Our target is a glutaminase from Microbacteriaceae, or possibly one domain of it.

Target sequence: MTEESDAAVISGIRDLVTDAAGRLAAAGARDEALGEYVPARRTMLVTRRPVMVPRGRVWRLGVLLLDADGALYREGLTTRAVPPGRTQFQSESAEVRRAYRDAAHRGRFSEGETVNFDATPIVLEVAELRASAGVLFLRGDEPLVRWSATAGDDGAVPLERYLRDRVDLLVNPPAGA

Starting minibinder: MSERERARLDAVERIVRRLLERPGEAGQARRELIEVGATSDELVEAFRRAAAKAPKEKARLLLWHHDEYRRELNQ

Predicted structure:
Amino acid sequence: MTEESDAAVISGIRDLVTDAAGRLAAAGARDEALGEYVPARRTMLVTRRPVMVPRGRVWRLGVLLLDADGALYREGLTTRAVPPGRTQFQSESAEVRRAYRDAAHRGRFSEGETVNFDATPIVLEVAELRASAGVLFLRGDEPLVRWSATAGDDGAVPLERYLRDRVDLLVNPPAGA
Amino acid sequence: MSERERARLDAVERIVRRLLERPGEAGQARRELIEVGATSDELVEAFRRAAAKAPKEKARLLLWHHDEYRRELNQ
């Protein structure tokens, strides 16, 4: 493996991602909000409420999120920007999900829209991708996508095919969708 | 893997297979997946297996619903 080969691999990935973003933008494909959840914290002995901070728009490509600048993310959690509902305790997990909705509802998001948060930026560097246990990785010089971070390699597909198929779904939704 | 986890995985796989056979019942399938408590990994694996065996156009529709459901499951 050479430095020139490594650069070509990364350049190829960036080209695929840029082309995907271009197709999605040109089609006006359905996107979703990206946000950053900032949990409650203590400031000068005062507890600040959690907030959901807007971080732009992304297209959902299965397990990947892609923005218009070609930034790629492993998907995280979602919530909807809707009133959180009643405050009666139901479980710890239900209360956490309610807090996410509350933060999104109070945030600068459109009413009812999906907000993606805790998404992880994917670092496009050969060393990182060869070591990756995540959804995007390199096998030799070939970029592959696992369907989830916990899935093994036997279900992985080439990035080019993954992006082509997922972009096509958003640009040309299937009949009956 | 516990008996409960195995039973849930089996239920998820059945629901996804039925969605493939009856795509017009996607709303019901989503409600059932929520009721059974499908995890993100279980959903991904079931949809991957079903899509791999399906004709092209049915596989595309299945993946569309998978992505729609992930939005709800990841809440």

Every structure and binding outcome here is computed, and none has been measured in an experiment.

We begin with Glu57Leu and Arg60Ile, a design predicted to fall far short of the running best, our starting sequence. Both sit on the binder's fourth helix. Glu57 has no stable contact, but Arg60 makes a salt bridge to the target's Asp168, lies against Leu169 and hydrogen bonds to the backbone of Asn172. Isoleucine cannot supply those polar bonds, which may be why no reliable pose emerges, though either substitution could contribute.

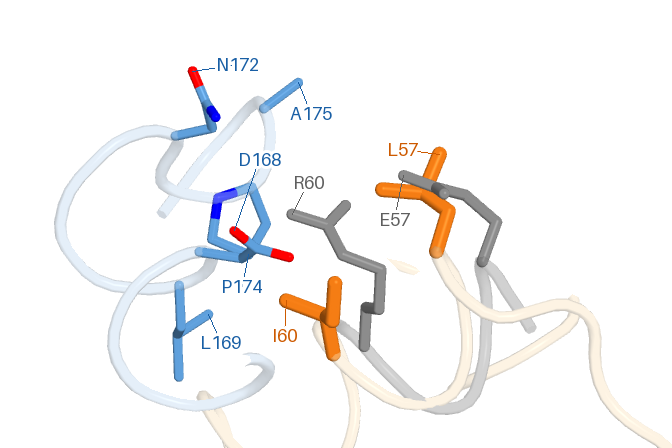
Arg60Ile and Glu57Leu near the target's Asp168, Leu169 and Asn172, with old side chains gray, new ones orange and target residues blue. These views use one predicted model apiece and draw its polar contacts as dashes; the text counts only contacts that most of the models share.

With Leu63Lys and Glu68Ala, the binder likely ranks far below the running best. On the same helix, Leu63 rests against the target's Trp147 and Arg166, while Glu68 pairs with its Arg30. We may be placing a positive charge beside an arginine while also removing a salt bridge, but without a dependable pose we cannot divide the blame.

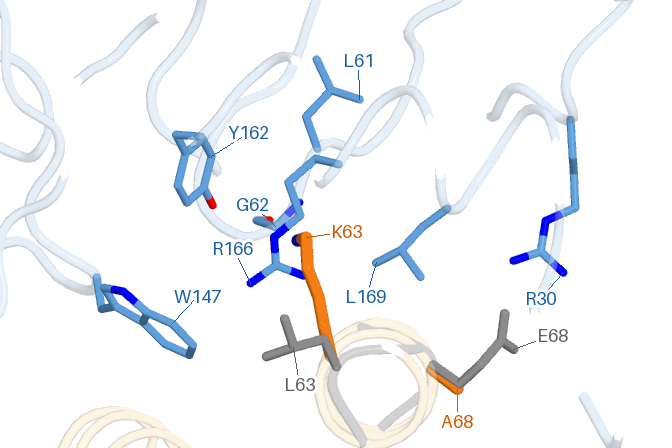
Leu63Lys and Glu68Ala laid onto the earlier design's pose, with the target's Arg30, Trp147 and Arg166.

Basically, Glu57Val with Arg71Tyr pushes predicted binding sharply downward. The binder's Arg71, late in the fourth helix, lies near the target's Arg30 and Arg60, so removing its charge might seem helpful. But it also forms a salt bridge with the target's Glu32, which tyrosine cannot keep. The model finds no convincing placement, and the valine may share responsibility.

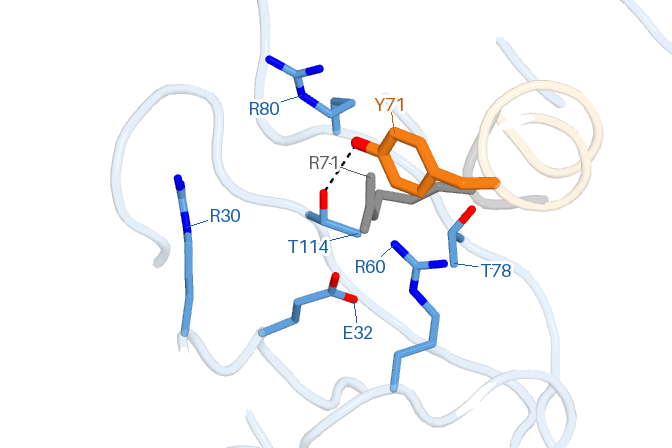
Arg71Tyr among the target's Arg30, Glu32, Arg60 and Thr114.

When Arg60Ala and His66Asn are introduced, the modelled complex is weaker. The binder's Ala60 only grazes the target's Leu169 and Pro174, giving up arginine's bonds to Asp168 and Asn172. One face of the helix also loses the light touch of His66 on the target's Arg166, and the hydrogen bond from Asp67 to the target's Gly62 backbone. Alanine is probably too short here, although it is not tested alone.

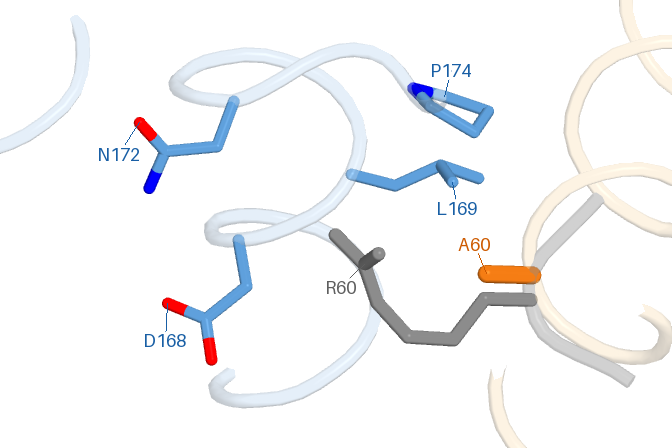
Arg60Ala beside the target's Asp168, Leu169, Asn172 and Pro174.

The single substitution Asp67Val is predicted to underperform the running best by a wide margin. From the middle of the fourth helix, Asp67 ties together two parts of the target, accepting a backbone hydrogen bond from Gly62 in a loop and pairing with Arg166 in a helix. Valine can do neither, and no trustworthy pose remains. I read this as a site that needs its carboxylate.

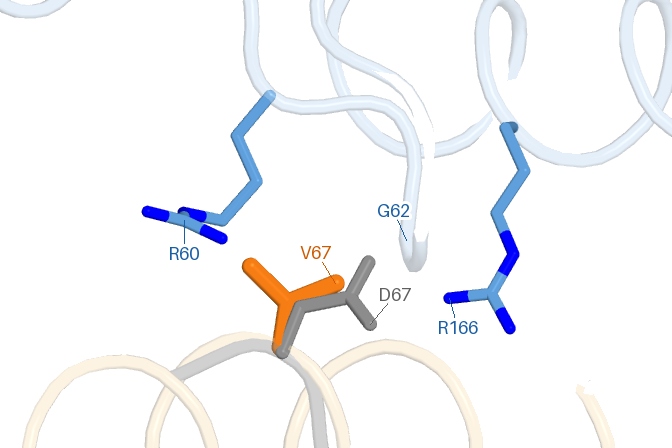
Asp67Val with the target's Arg60, Gly62 and Arg166.

With Arg70Asp, the binder is expected to rank below the running best. Reversing this charge removes a repulsion from the target's Arg60, but turns a salt bridge with its Glu75 into a meeting of two acids. Along the binder's fourth helix, Leu63 loses the target's Arg166, Asp67 its bond to Gly62, and Asn74 its bond to Glu75. The new repulsion plausibly unsettles the whole stretch.

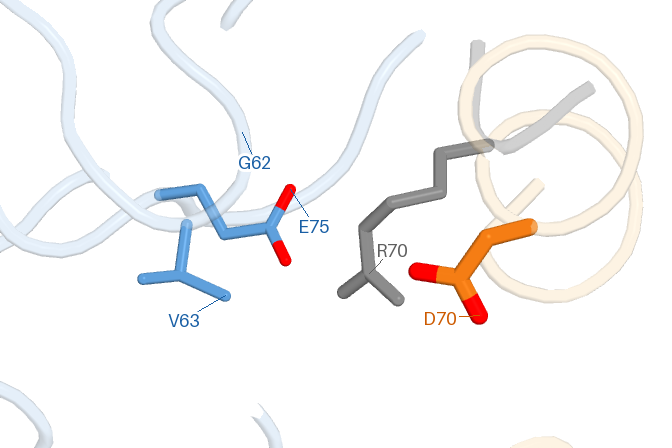
Arg70Asp near the target's Gly62, Val63 and Glu75.

Glu57Met on its own pushes predicted binding downward. Neither glutamate nor methionine holds a lasting contact with the target, and the only loss is elsewhere, between the binder's Leu63 and the target's Arg166. The contacts offer little explanation, but this warns us that position 57 may have contributed to the earlier setbacks.

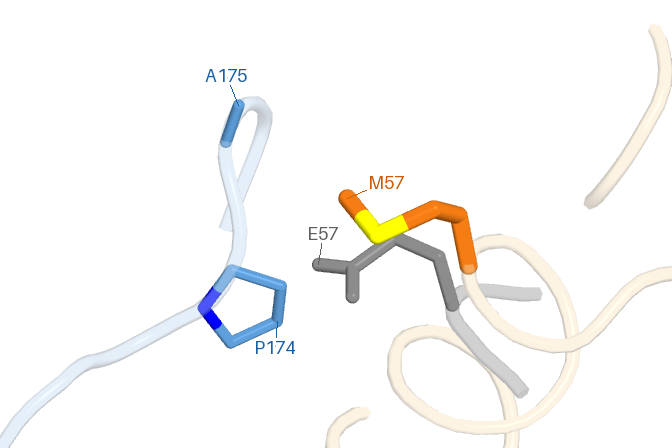
Glu57Met near the target's Pro174 and Ala175.

When Glu57Arg and Asn74Gln go in together, the computed complex is weaker. Arg57 finds no steady partner. At the end of the fourth helix, Asn74 hydrogen bonds to the target's Glu75 and the backbone of Thr78; the longer glutamine leaves Glu75, leans on Leu77 and bonds to both the backbone and side chain of Thr78. Meanwhile, the binder's Asp67 and Arg71 lose their hydrogen bonds to Gly62 and Thr78, respectively.

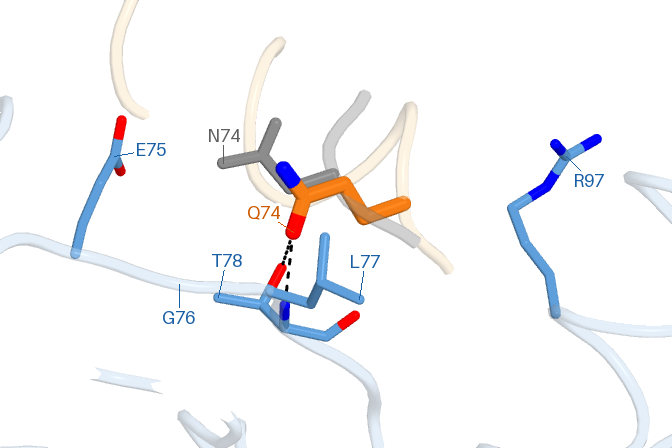
Asn74Gln beside the target's Glu75, Leu77 and Thr78.

Now take Asn74Gln alone, which roughly matches the running best in the prediction. Glutamine trades asparagine's hydrogen bonds for contact with the target's Leu77. The binder's Gln75 gains a backbone bond to the target's Arg101, while Trp64, Asp67 and Glu68 lose their links to Leu169, Gly62 and Arg30. Since the net effect is neutral, Glu57Arg is the likelier culprit in the previous design.

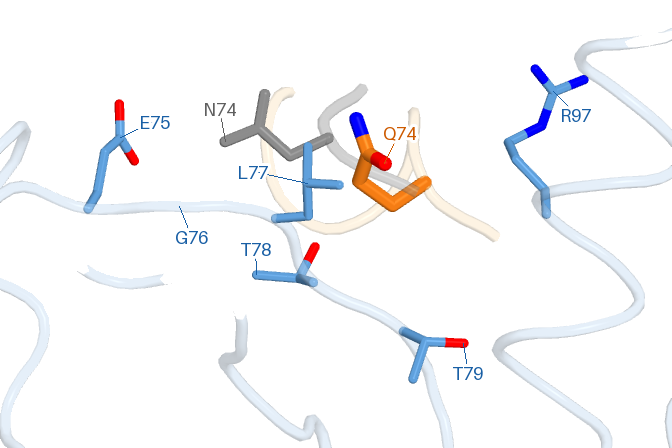
Asn74Gln with the target's Glu75, Gly76, Leu77 and Thr78.

With Arg60Tyr, the binder likely ranks far below the running best, and it has no well-defined pose. This time the binder's position 60 changes alone. A rigid, neutral ring apparently cannot replace a flexible, charged side chain that reaches the target's Asp168 and Asn172 while lying along Leu169. That reading also fits the isoleucine and alanine designs.

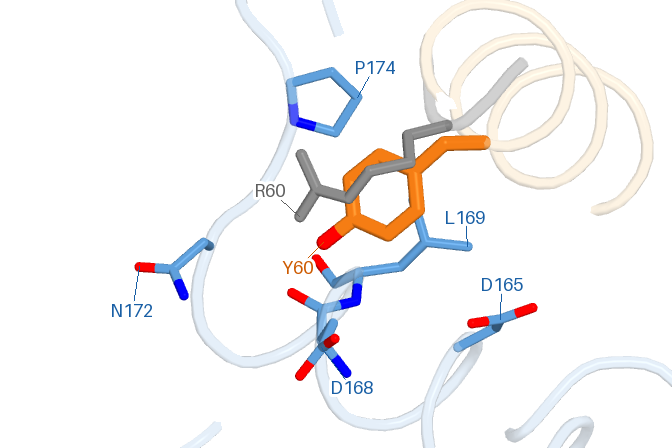
Arg60Tyr near the target's Asp168, Leu169, Asn172 and Pro174.

Leu9Val pushes predicted binding upward. The position lies in the binder's first helix, and neither side chain engages the target, so the contacts do not explain the gain. A smaller side chain might alter how the binder's own helices settle, but that is a guess. We carry Val9 forward in the new running best.

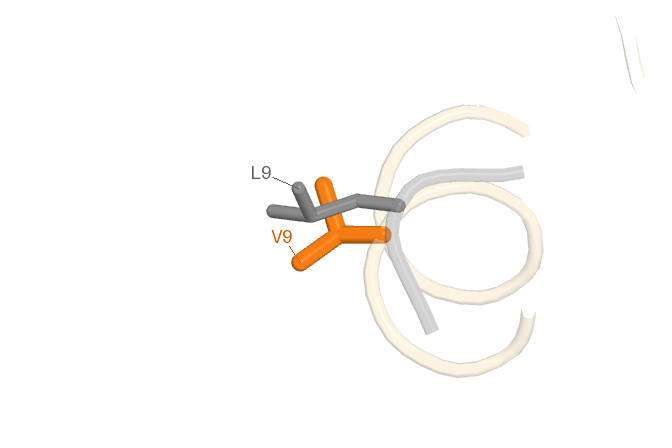
Leu9Val, with no target residue close enough to be drawn.

When Ser40Asp and Arg70Tyr are introduced, the modelled complex is tighter. On the binder's third helix, Ser40 has no regular partner, whereas aspartate hydrogen bonds to the target's Ser148 and Thr150 and touches Ala151. A carboxylate is a good acceptor for those loop hydroxyls. The binder's neighboring Asp41 shifts from Thr150 to the backbone of Gly152, and its Arg48 leaves Trp147.

Tyr70 gives up the salt bridge to the target's Glu75 and merely brushes that residue and Trp147, while the binder's Leu63 and Asp67 gain packing against Leu169 and Gly62. Unlike aspartate, tyrosine brings no repelling charge to position 70. We cannot credit either substitution separately, and both join the running best.

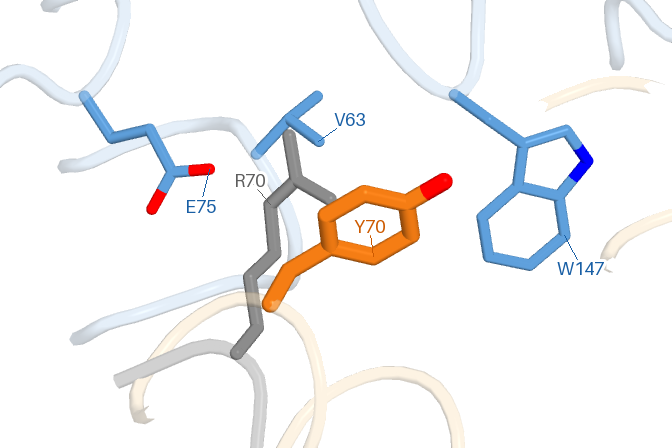
Arg70Tyr near the target's Val63, Glu75 and Trp147.

On this background, Asn74Gln is predicted to perform about as well as the running best. The hydrogen bonds to the target's Glu75 and Thr78 give way to faint contact with Gly76, Leu77 and Thr78. The binder's Leu61 picks up Gly176, while Asp40, Asp41 and Leu63 lose Ala151, Gly152 and Trp147. Asparagine's bonds again look dispensable, but with nothing gained we keep it.

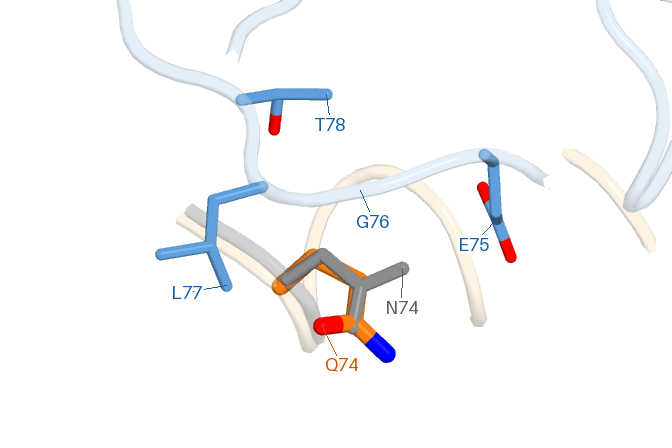
Asn74Gln alongside the target's Glu75, Gly76, Leu77 and Thr78.

With Leu63Ile and Tyr69Phe, the binder likely ranks below the running best. Leu63 touches the target's Trp147, Arg166 and Leu169; isoleucine keeps only Leu169. Position 69, also on the fourth helix, has no stable target contact either way. The binder's Arg48, Glu68 and Gln75 gain contacts, but its Asp40 loses hold of Ser148, Thr150 and Ala151. That loss may explain the drop, though we cannot say which substitution causes it.

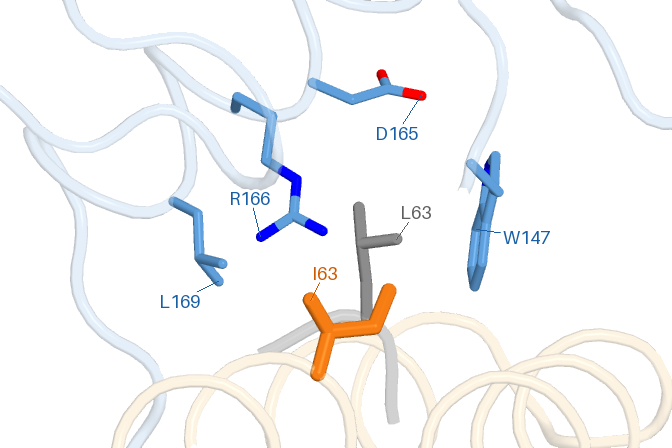
Leu63Ile among the target's Trp147, Asp165, Arg166 and Leu169.

Val44Ile with Leu63Glu pushes predicted binding far downward, leaving no credible pose. From the binder's third and fourth helices, Val44 and Leu63 both press on the target's Trp147. Glutamate might in principle pair with the target's Arg166, but it also brings charge into a largely greasy patch, and the larger isoleucine may crowd the tryptophan. Either could be costly.

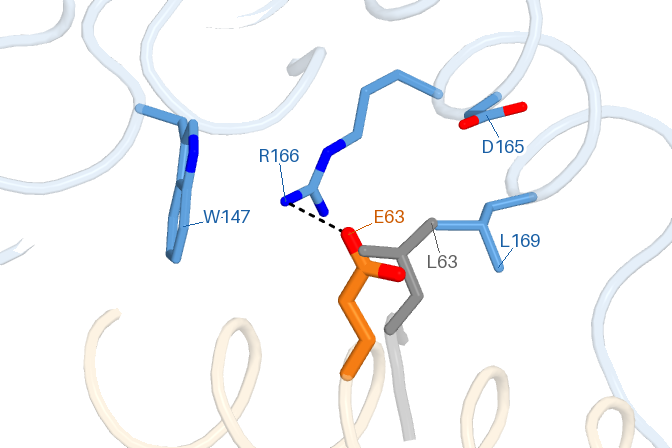
Leu63Glu with the target's Trp147, Asp165, Arg166 and Leu169.

When Leu63Phe and Arg71Gln are introduced, the complex is expected to be much weaker, and its arrangement is uncertain. Phenylalanine keeps the binder's position 63 hydrophobic but may be too bulky. In the running best, Arg71 lies against the target's Arg60 despite their like charges and hydrogen bonds to Thr114, which the shorter glutamine may not reach. The two effects cannot be separated.

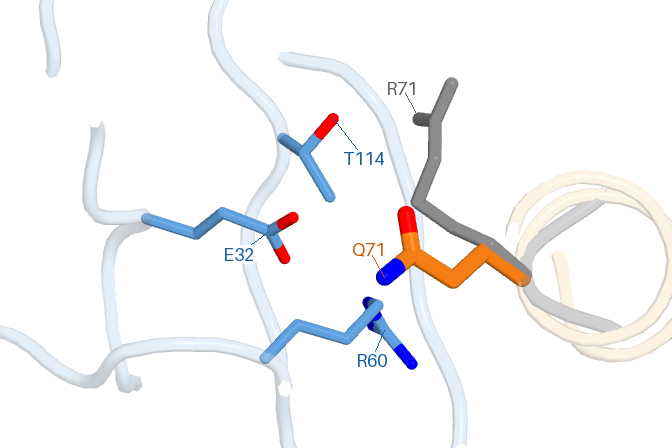
Arg71Gln laid onto the earlier design's pose, with the target's Glu32, Arg60 and Thr114.

The pair Leu61Glu and Leu63Gln is predicted to trail the running best badly. The binder's Leu61 covers the target's Pro174, and its Leu63 fills the patch formed by Trp147, Arg166 and Leu169. Making both polar probably strips away needed hydrophobic contact, although the model gives no reliable pose in which to check.

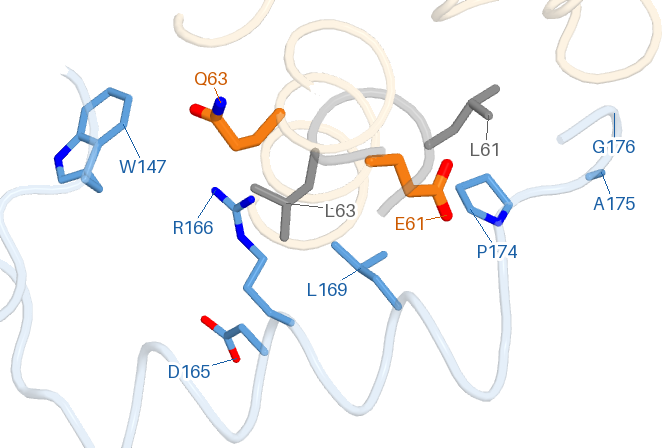
Leu61Glu and Leu63Gln near the target's Trp147, Arg166, Leu169 and Pro174.

With Val12Ala and Leu63Ile, the binder likely ranks above the running best. Position 12, in its first helix, stays off the target. Ile63 leaves the target's Trp147 but now holds both Arg166 and Leu169. The binder's Asp40 adds a hydrogen bond to the backbone of Ala151, Tyr70 meets Ser148, and Arg71 bonds to Thr78. In exchange, its Asp41 loses Gly152, and Trp64 loses Leu169 and Pro174.

Isoleucine has now appeared in both a setback and a gain, so its value probably depends on the accompanying substitution, and the alanine could be responsible here. We keep both.

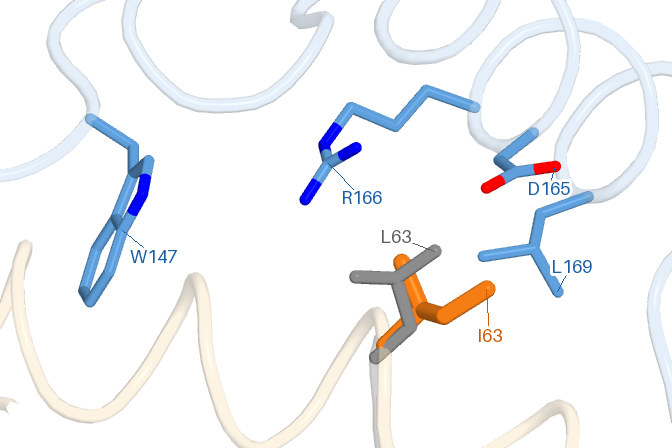
Leu63Ile beside the target's Trp147, Asp165, Arg166 and Leu169.

That gives us the best design overall, carrying Leu9Val, Val12Ala, Ser40Asp, Leu63Ile and Arg70Tyr. It is predicted to bind far better than the start, with a confidently modelled interface.

Final sequence: MSERERARVDAAERIVRRLLERPGEAGQARRELIEVGATDDELVEAFRRAAAKAPKEKARLLIWHHDEYYRELNQ

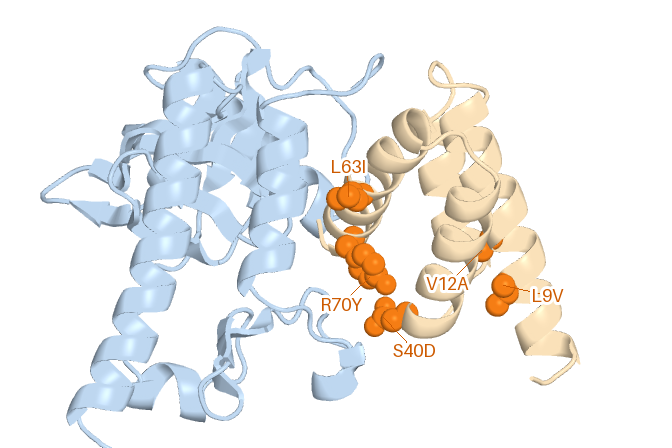
The final complex, with the target pale blue, the binder pale orange and side chains that differ from the start shown as orange spheres.

So what does this target want? The predictions favor a fourth helix with Asp67 bridging the target's Gly62 and Arg166, and with Arg60, which in the final design lies on Leu169 and Pro174 and hydrogen bonds to the backbones of Asp168 and Asn172. Single substitutions give these two binder positions the clearest support.

Around them, the predictions favor moderate aliphatic side chains: the binder's Leu61 against the target's Pro174 and Ala177, leucine or isoleucine at 63 against Arg166 and Leu169, and Val44 against Trp147. The binder's His66 and Tyr70 also meet that tryptophan, while its Asp40 supplies an acceptor for the loop from Ser148 to Ala151. Its Arg71 and Gln75 hydrogen bond to Thr78, and position 74 accepts asparagine or glutamine.

The predictions argue against an acid at binder position 70, next to the target's Glu75, and against replacing Arg60 or Asp67. Designs with charged, polar or aromatic residues at 63, or without Arg71, also fare poorly, though always with a second substitution present. And positions without target contacts still deserve attention: the predictions favor keeping Glu57, and favor Val9 and, less certainly, Ala12 in the binder's first helix.